Antibody contacts on an MmcQ/YjbR family protein

The target is an MmcQ/YjbR family DNA-binding protein from Tessaracoccus.

Target sequence: MPHAFDPHHPTLVRVRQLALALPGAAEKLVVGHPAFYTRKVFAYFGMSYKTGDTWTHNPVSVSVLLPDDERLALLEEARCFVPGYIGPAGFVGVLLDDATDWEEIGELLEESFRLTAGARLVAALDGRHRSS

The binder is an antibody Fv, numbered sequentially along each chain.

Starting design: VH: DVQLQESGPSLVKPSQTLSLTCSVTGDSDEDGFWSWIRKFPGNRLEYMGYVFGAGHTNYNPSLKSRISITRDTSKNQYYLDLNSVTTEDTATYYCANIDNFYWGQGTLVTVSA VL: DIVLTQSPATLSVTPGNSVSLSCRASQSVGTSLHWYQQKSHESPRLLIKYASTLASGIPSRFSGSGSGTDFTLSINSVETEDFGMYFCQQSFAPQLTFGGGTKLEIK

In silico complex, binder last:
Amino acid sequence: MPHAFDPHHPTLVRVRQLALALPGAAEKLVVGHPAFYTRKVFAYFGMSYKTGDTWTHNPVSVSVLLPDDERLALLEEARCFVPGYIGPAGFVGVLLDDATDWEEIGELLEESFRLTAGARLVAALDGRHRSS
Amino acid sequence: DVQLQESGPSLVKPSQTLSLTCSVTGDSDEDGFWSWIRKFPGNRLEYMGYVFGAGHTNYNPSLKSRISITRDTSKNQYYLDLNSVTTEDTATYYCANIDNFYWGQGTLVTVSA
Amino acid sequence: DIVLTQSPATLSVTPGNSVSLSCRASQSVGTSLHWYQQKSHESPRLLIKYASTLASGIPSRFSGSGSGTDFTLSINSVETEDFGMYFCQQSFAPQLTFGGGTKLEIK
Repeated sequence: MPHAFDPHHPTLVRVRQLALALPGAAEKLVVGHPAFYTRKVFAYFGMSYKTGDTWTHNPVSVSVLLPDDERLALLEEARCFVPGYIGPAGFVGVLLDDATDWEEIGELLEESFRLTAGARLVAALDGRHRSS
Repeated sequence: DVQLQESGPSLVKPSQTLSLTCSVTGDSDEDGFWSWIRKFPGNRLEYMGYVFGAGHTNYNPSLKSRISITRDTSKNQYYLDLNSVTTEDTATYYCANIDNFYWGQGTLVTVSA
Repeated sequence: DIVLTQSPATLSVTPGNSVSLSCRASQSVGTSLHWYQQKSHESPRLLIKYASTLASGIPSRFSGSGSGTDFTLSINSVETEDFGMYFCQQSFAPQLTFGGGTKLEIK
């Protein structure tokens, strides 16, 4: 029987690694789902979503906050969805599988972080990019 | 340690707007799901809606356009407005945080002429 | 809407005996199913969260089991303070729903 999430799922571990590499990032549960945050949450893992009358339970996915025009553009892709609970706040979900471009996922996580973390943490991220 | 407390009128006339306040102390989680739930005579519980973040809402479709839930983060308060009430809206109203399972004490609102 | 059906509606028990209360969901809710006790004129009291996790301060005679669509709350050796209403609630979908309740009463 499926559970709310598998805490050791390999894809979750990979998302966690990328998210927690961002300055000041931490992890908590929000409505039973892993969430990565600084001052505000910038990513959720495995948020459920509805298609027609059917709910998809605990998809292997990451949801990120994006500007409305970018979010709407991504929602035209079949791999993207409006997540439950947080969709109205501007989050878009991205299904993850063996074809996933993890450089793209890292970029989406960073963009969401930049929208949520505040100037000090964004400056810390920019400092890491210059020194790497 | 989070505490929620409902306040507002205990008696409302039919066709009026029922307005309640939930005051939150102890935590100001910007990512919380701040909800209203009511219990009718006969012990039926009904989710009414929540507000999340900067004012994003989810409402029970059965309440449609009668309900409004809003938040004032500077006062750490959120509100219920239920328009055009009838005697069928007589219930005990609870504010709750559904993510962390915090509940207020509840306030009985009677709708009567 | 995800419908939660609780059975039985009323359960009469002699203190000291054990009981099980059922909650069935109209579609899978994973483990996002919670149990509350509510006595007259009180707020709901969380007993079990996420199907099987005992809430803080709740006696170990309470336990929960199940996943998907079929869930059970068990009370081992019922005490007189346990009489009252019991509700299940799902949080899998943002449109939260509650079961209709089971009244636990003295036999």

All structures and binding effects here are model predictions, and experiments might show otherwise.

The target's site includes a stretch from K28 to H33, a patch around K40 and V41, a region containing S48, W55 and H57, and a run from G84 to A89. Initially, the heavy chain pairs acidic residues with K28 and sets aromatic rings against V30, V31 and the Y85 region. The light chain meets G32, W55, H57 and Y85. Each candidate is compared with the working design, the best so far.

1. Light-chain G to Q at position 30, with L to A at position 96, is likely a large setback. G30 only grazes target P2 and H57, and L96 grazes Y85, yet the variant has no reliable modelled pose. Such light contacts do not explain the loss, and neither substitution can be blamed alone. Both are discarded.

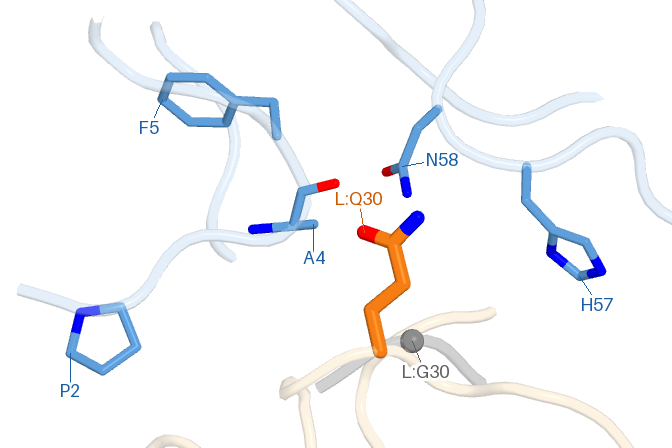
Light-chain G to Q at position 30 near target P2, H57 and N58, with the old side chain gray, the new one orange and target residues blue. Here and below, any dashes link polar atoms that lie close in one sampled model; a bond that most other predictions lack is treated as absent in the text.

2. Swap in heavy-chain D to Y at position 99, and predicted binding weakens. D99 rests against target V30 and V31 and hydrogen-bonds to the V31 backbone. Tyrosine touches V31 and Y85 but loses that bond and V30, while light-chain P94 loses target G84. A compact polar side chain seems to suit this spot better, so D99 stays.

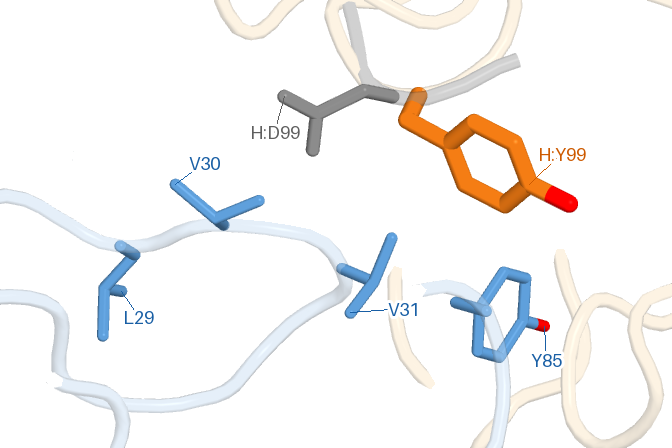
Heavy-chain D to Y at position 99, with target V30, V31 and Y85.

3. The variant with heavy-chain F to S at position 33 is predicted to bind far worse and is dropped. F33 lies against target V30, V31 and Y85. Serine is too small and polar to cover that hydrophobic surface, which may be why no dependable pose emerges.

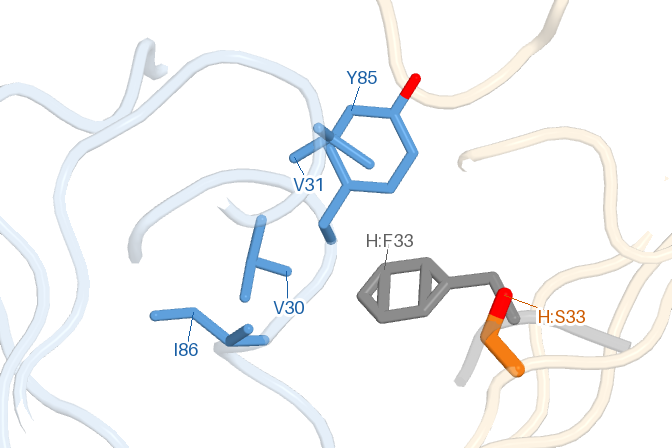
Heavy-chain F to S at position 33, laid onto the earlier design's pose beside target V30, V31, Y85 and I86.

4. This candidate carries light-chain Y to I at position 50 and falls far below the working design in predicted binding. Y50 sits against target G32 and hydrogen-bonds to its backbone. The variant cannot be placed with confidence, but isoleucine's lack of a flat ring and a hydroxyl is a plausible cause. Y50 stays.

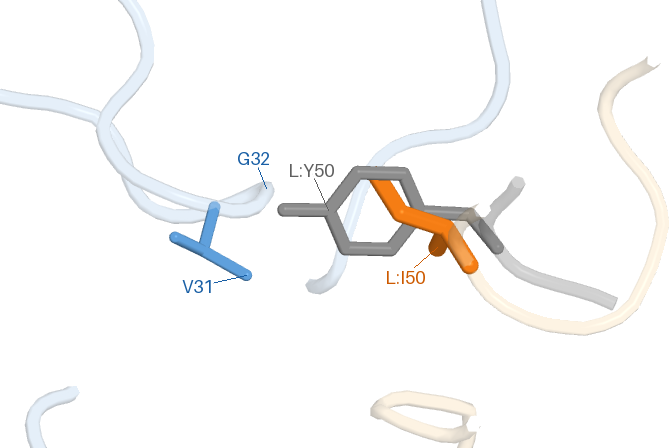
Light-chain Y to I at position 50, with target V31 and G32.

5. Light-chain F to D at position 92 is likely an improvement. F92 lies against target S48, W55 and H57. Aspartate gives up W55 but hydrogen-bonds to S48 and H57. Light-chain Q27 also gains a bond to the target's W55 backbone, while light-chain A93 loses its backbone bond to Y85. The new polar contacts may outweigh those losses. D92 enters the working design.

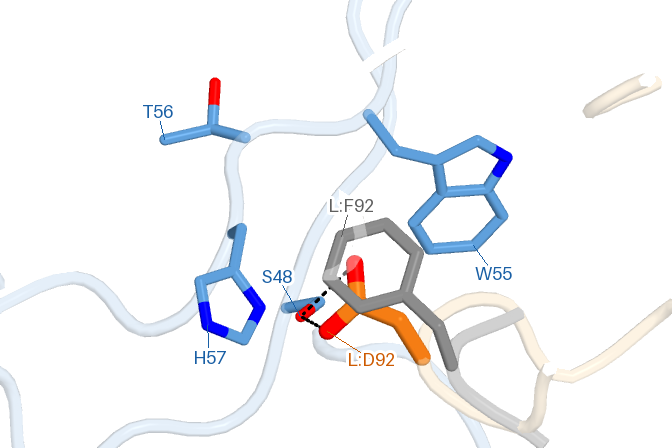
Light-chain F to D at position 92, with target S48, W55 and H57.

6. With heavy-chain F to V at position 52 and light-chain P to Y at position 94, the binder is expected to be much weaker. F52 covers target I86 and A89, and P94 nestles against W55, G84 and Y85. No trustworthy pose results. Valine may leave a gap, or tyrosine may crowd the interface, but the effects cannot be separated. Neither is kept.

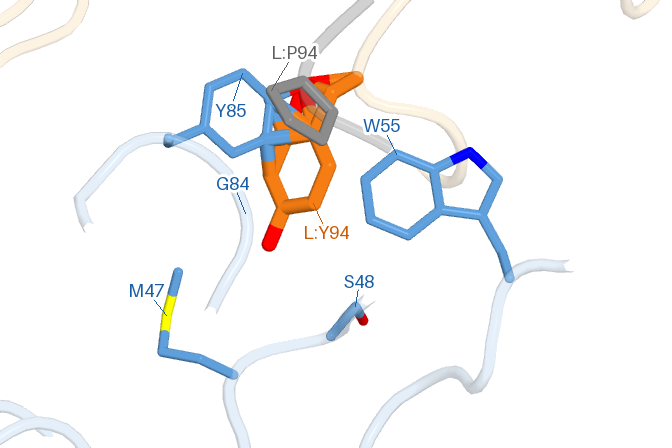
Light-chain P to Y at position 94, with target W55, G84 and Y85.

7. The variant with heavy-chain G to R at position 53 and D to N at position 99 is predicted to bind better and becomes the working design. G53 has no steady contact, whereas arginine reaches target K40 and F91 and hydrogen-bonds to the V41 backbone, despite the nearby positive charge of K40. N99 preserves the V30 contact and V31 backbone bond without a charge, though it packs less on V31. Heavy-chain D31 gains contact with target K40 and a bond to the V41 backbone, and heavy-chain F33 reaches target I86. The credit belongs to the pair.

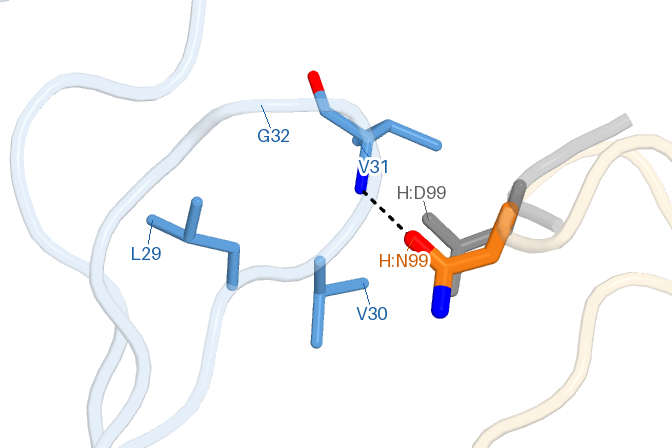
Heavy-chain D to N at position 99, with target V30, V31 and G32.

8. This candidate carries light-chain S to E at position 91 and P to E at position 94, and greatly underperforms the working design in predicted binding. E91 retains the backbone bond to target Y85. E94 still touches W55 and Y85 and adds a bond to the Y85 backbone, but loses G84. Heavy-chain D31 also loses target K40. The contacts change modestly, so the cost may come from burying negative charges beside aromatic residues. Both are discarded.

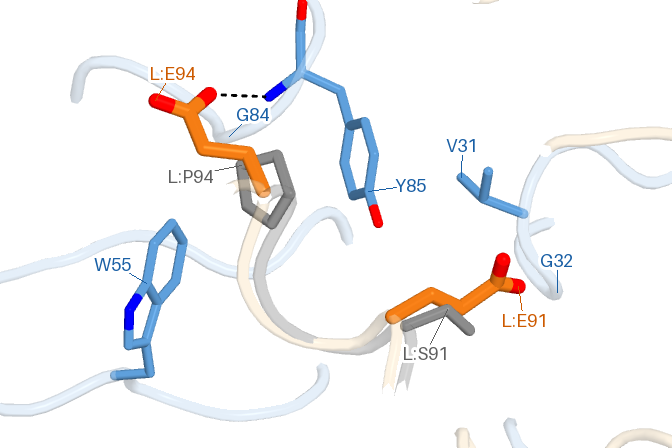
Light-chain S to E at position 91 and P to E at position 94, with target W55, G84 and Y85.

9. Heavy-chain R to E at position 53, with H to W at position 56, is likely a major setback. Glutamate might seem a natural partner for target K40, but it makes no steady contact, giving up K40, F91 and the V41 bond. W56 stays against target P88 and A89 but lacks histidine's bond to the P88 backbone. Either change could matter, and neither is kept.

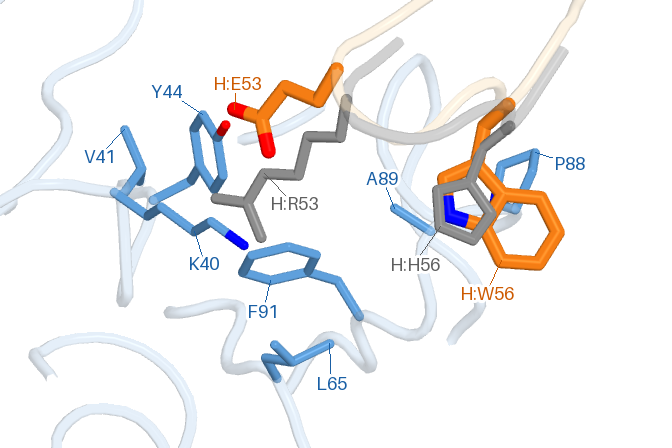
Heavy-chain R to E at position 53 and H to W at position 56, with target K40, V41, P88, A89 and F91.

10. Swap in light-chain S to F at position 32 and D to L at position 92, and the binder is predicted to be stronger. S32 has no steady contact, while phenylalanine reaches target A4, H33, H57 and N58. L92 bonds to target S48 through its own backbone and lies against S48, W55 and H57. Light-chain Y50 loses a contact with target V31. Broader packing probably explains the joint gain, and position 92 evidently need not be acidic. Both join the working design.

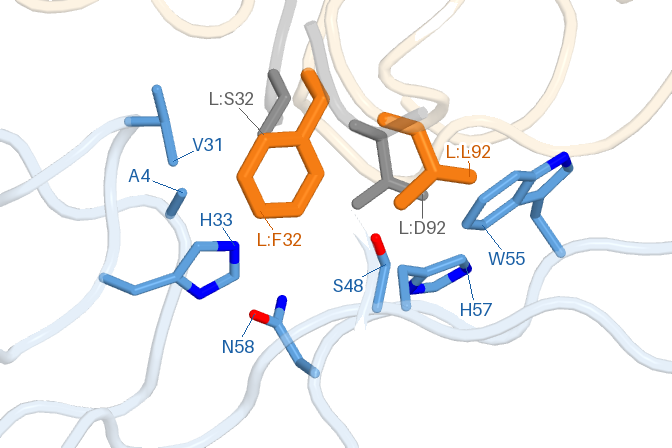
Light-chain S to F at position 32 and D to L at position 92, with target A4, H33, S48, W55, H57 and N58.

11. The variant with heavy-chain D to T at position 31 and light-chain Y to I at position 50 has far poorer predicted binding and is dropped. T31 touches only target V30, surrendering the K28 salt bridge, the K40 contact and the V41 bond. I50 keeps target A4 but loses G32, which light-chain F32 now touches. Heavy-chain F33 and R53 also lose some packing. Since I50 fares badly alone in candidate 4, threonine's share is uncertain.

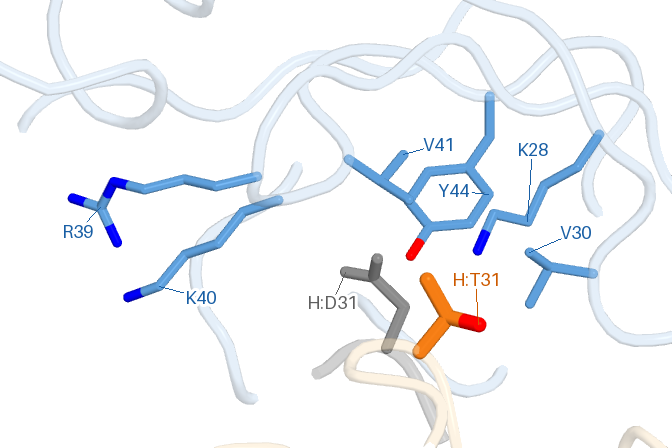
Heavy-chain D to T at position 31, with target K28, V30, K40 and V41.

12. This candidate carries light-chain G to L at position 30 and P to S at position 94, and trails the working design widely in predicted binding. G30 skims target H57, and P94 fits against W55, G84 and Y85. The variant finds no convincing pose. Glycine and proline both shape loops, so altered loop geometry is a possible cause. The working design is unchanged.

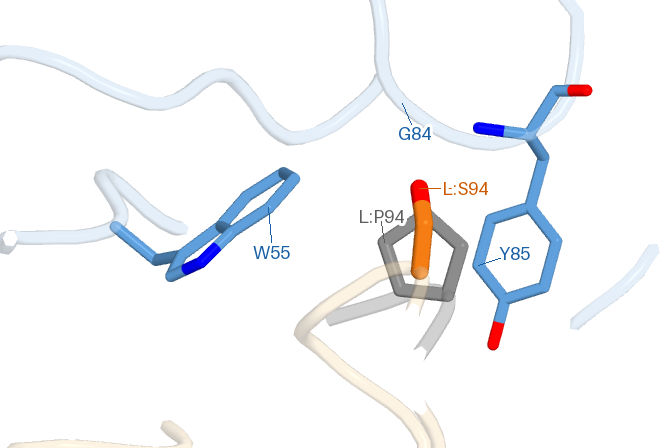
Light-chain P to S at position 94, laid onto the earlier design's pose beside target W55, G84 and Y85.

13. Heavy-chain T to S at position 57, with light-chain A to S at position 93, is likely a wash. Position 57 loses only a glancing contact with target P88, and S93 rests on target W55 as alanine does. These conservative substitutions appear tolerated but are not carried forward.

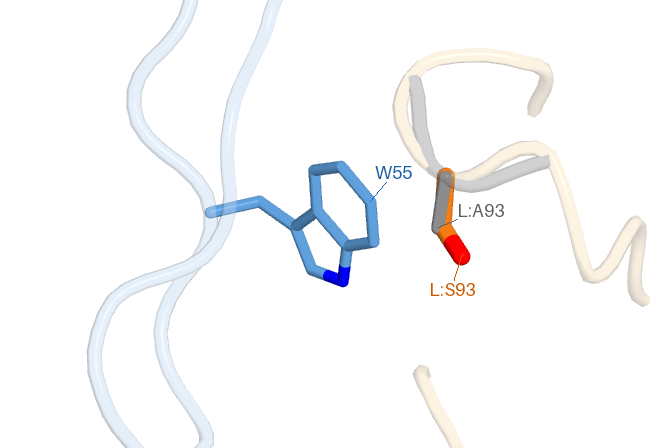
Light-chain A to S at position 93, with target W55.

14. With heavy-chain Y to M at position 50 and R to L at position 53, predicted binding is about the same. M50 keeps contact with target Y85 but loses the bond to its backbone. L53 leaves target K40, V41 and F91 and just brushes I86 and A89. On the heavy chain, D29 loses its K28 salt bridge, and D31 and F33 lose some packing. Heavy-chain F52 gains target Y85 and P88, perhaps compensating. Neither substitution is adopted.

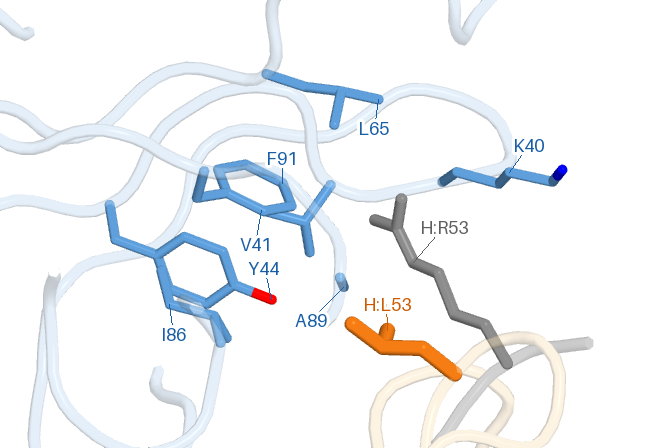
Heavy-chain R to L at position 53, with target K40, V41, I86, A89 and F91.

The best design is candidate 10, which differs from the start by heavy-chain R53 and N99 and light-chain F32 and L92. It is predicted to bind far better than the starting design, with a confidently modelled interface.

Final design: VH: DVQLQESGPSLVKPSQTLSLTCSVTGDSDEDGFWSWIRKFPGNRLEYMGYVFRAGHTNYNPSLKSRISITRDTSKNQYYLDLNSVTTEDTATYYCANINNFYWGQGTLVTVSA VL: DIVLTQSPATLSVTPGNSVSLSCRASQSVGTFLHWYQQKSHESPRLLIKYASTLASGIPSRFSGSGSGTDFTLSINSVETEDFGMYFCQQSLAPQLTFGGGTKLEIK

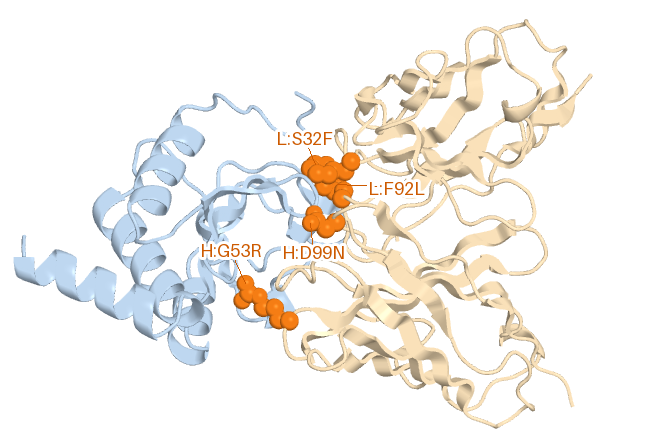
The final complex, with the target pale blue, the binder pale orange and side chains that differ from the start as orange spheres.

For this target, the predictions favor aromatic residues at heavy-chain 33, over target V30, V31 and Y85, and at light-chain 50, where tyrosine bonds to the G32 backbone. Heavy-chain 99 suits a compact polar residue that bonds to the target's V31 backbone. Light-chain F32 and L92 together cover the surface around target H57.

With less certainty, because their substitutions come in pairs, the predictions favor keeping heavy-chain D31 against target K28, heavy-chain F52 and H56 against the I86 to A89 stretch, and light-chain G30 and P94. Heavy-chain R53 adds reach toward target K40 but appears replaceable, as does heavy-chain Y50. The changes to avoid are serine at heavy-chain 33, tyrosine at heavy-chain 99, isoleucine at light-chain 50, and paired glutamates beside target Y85.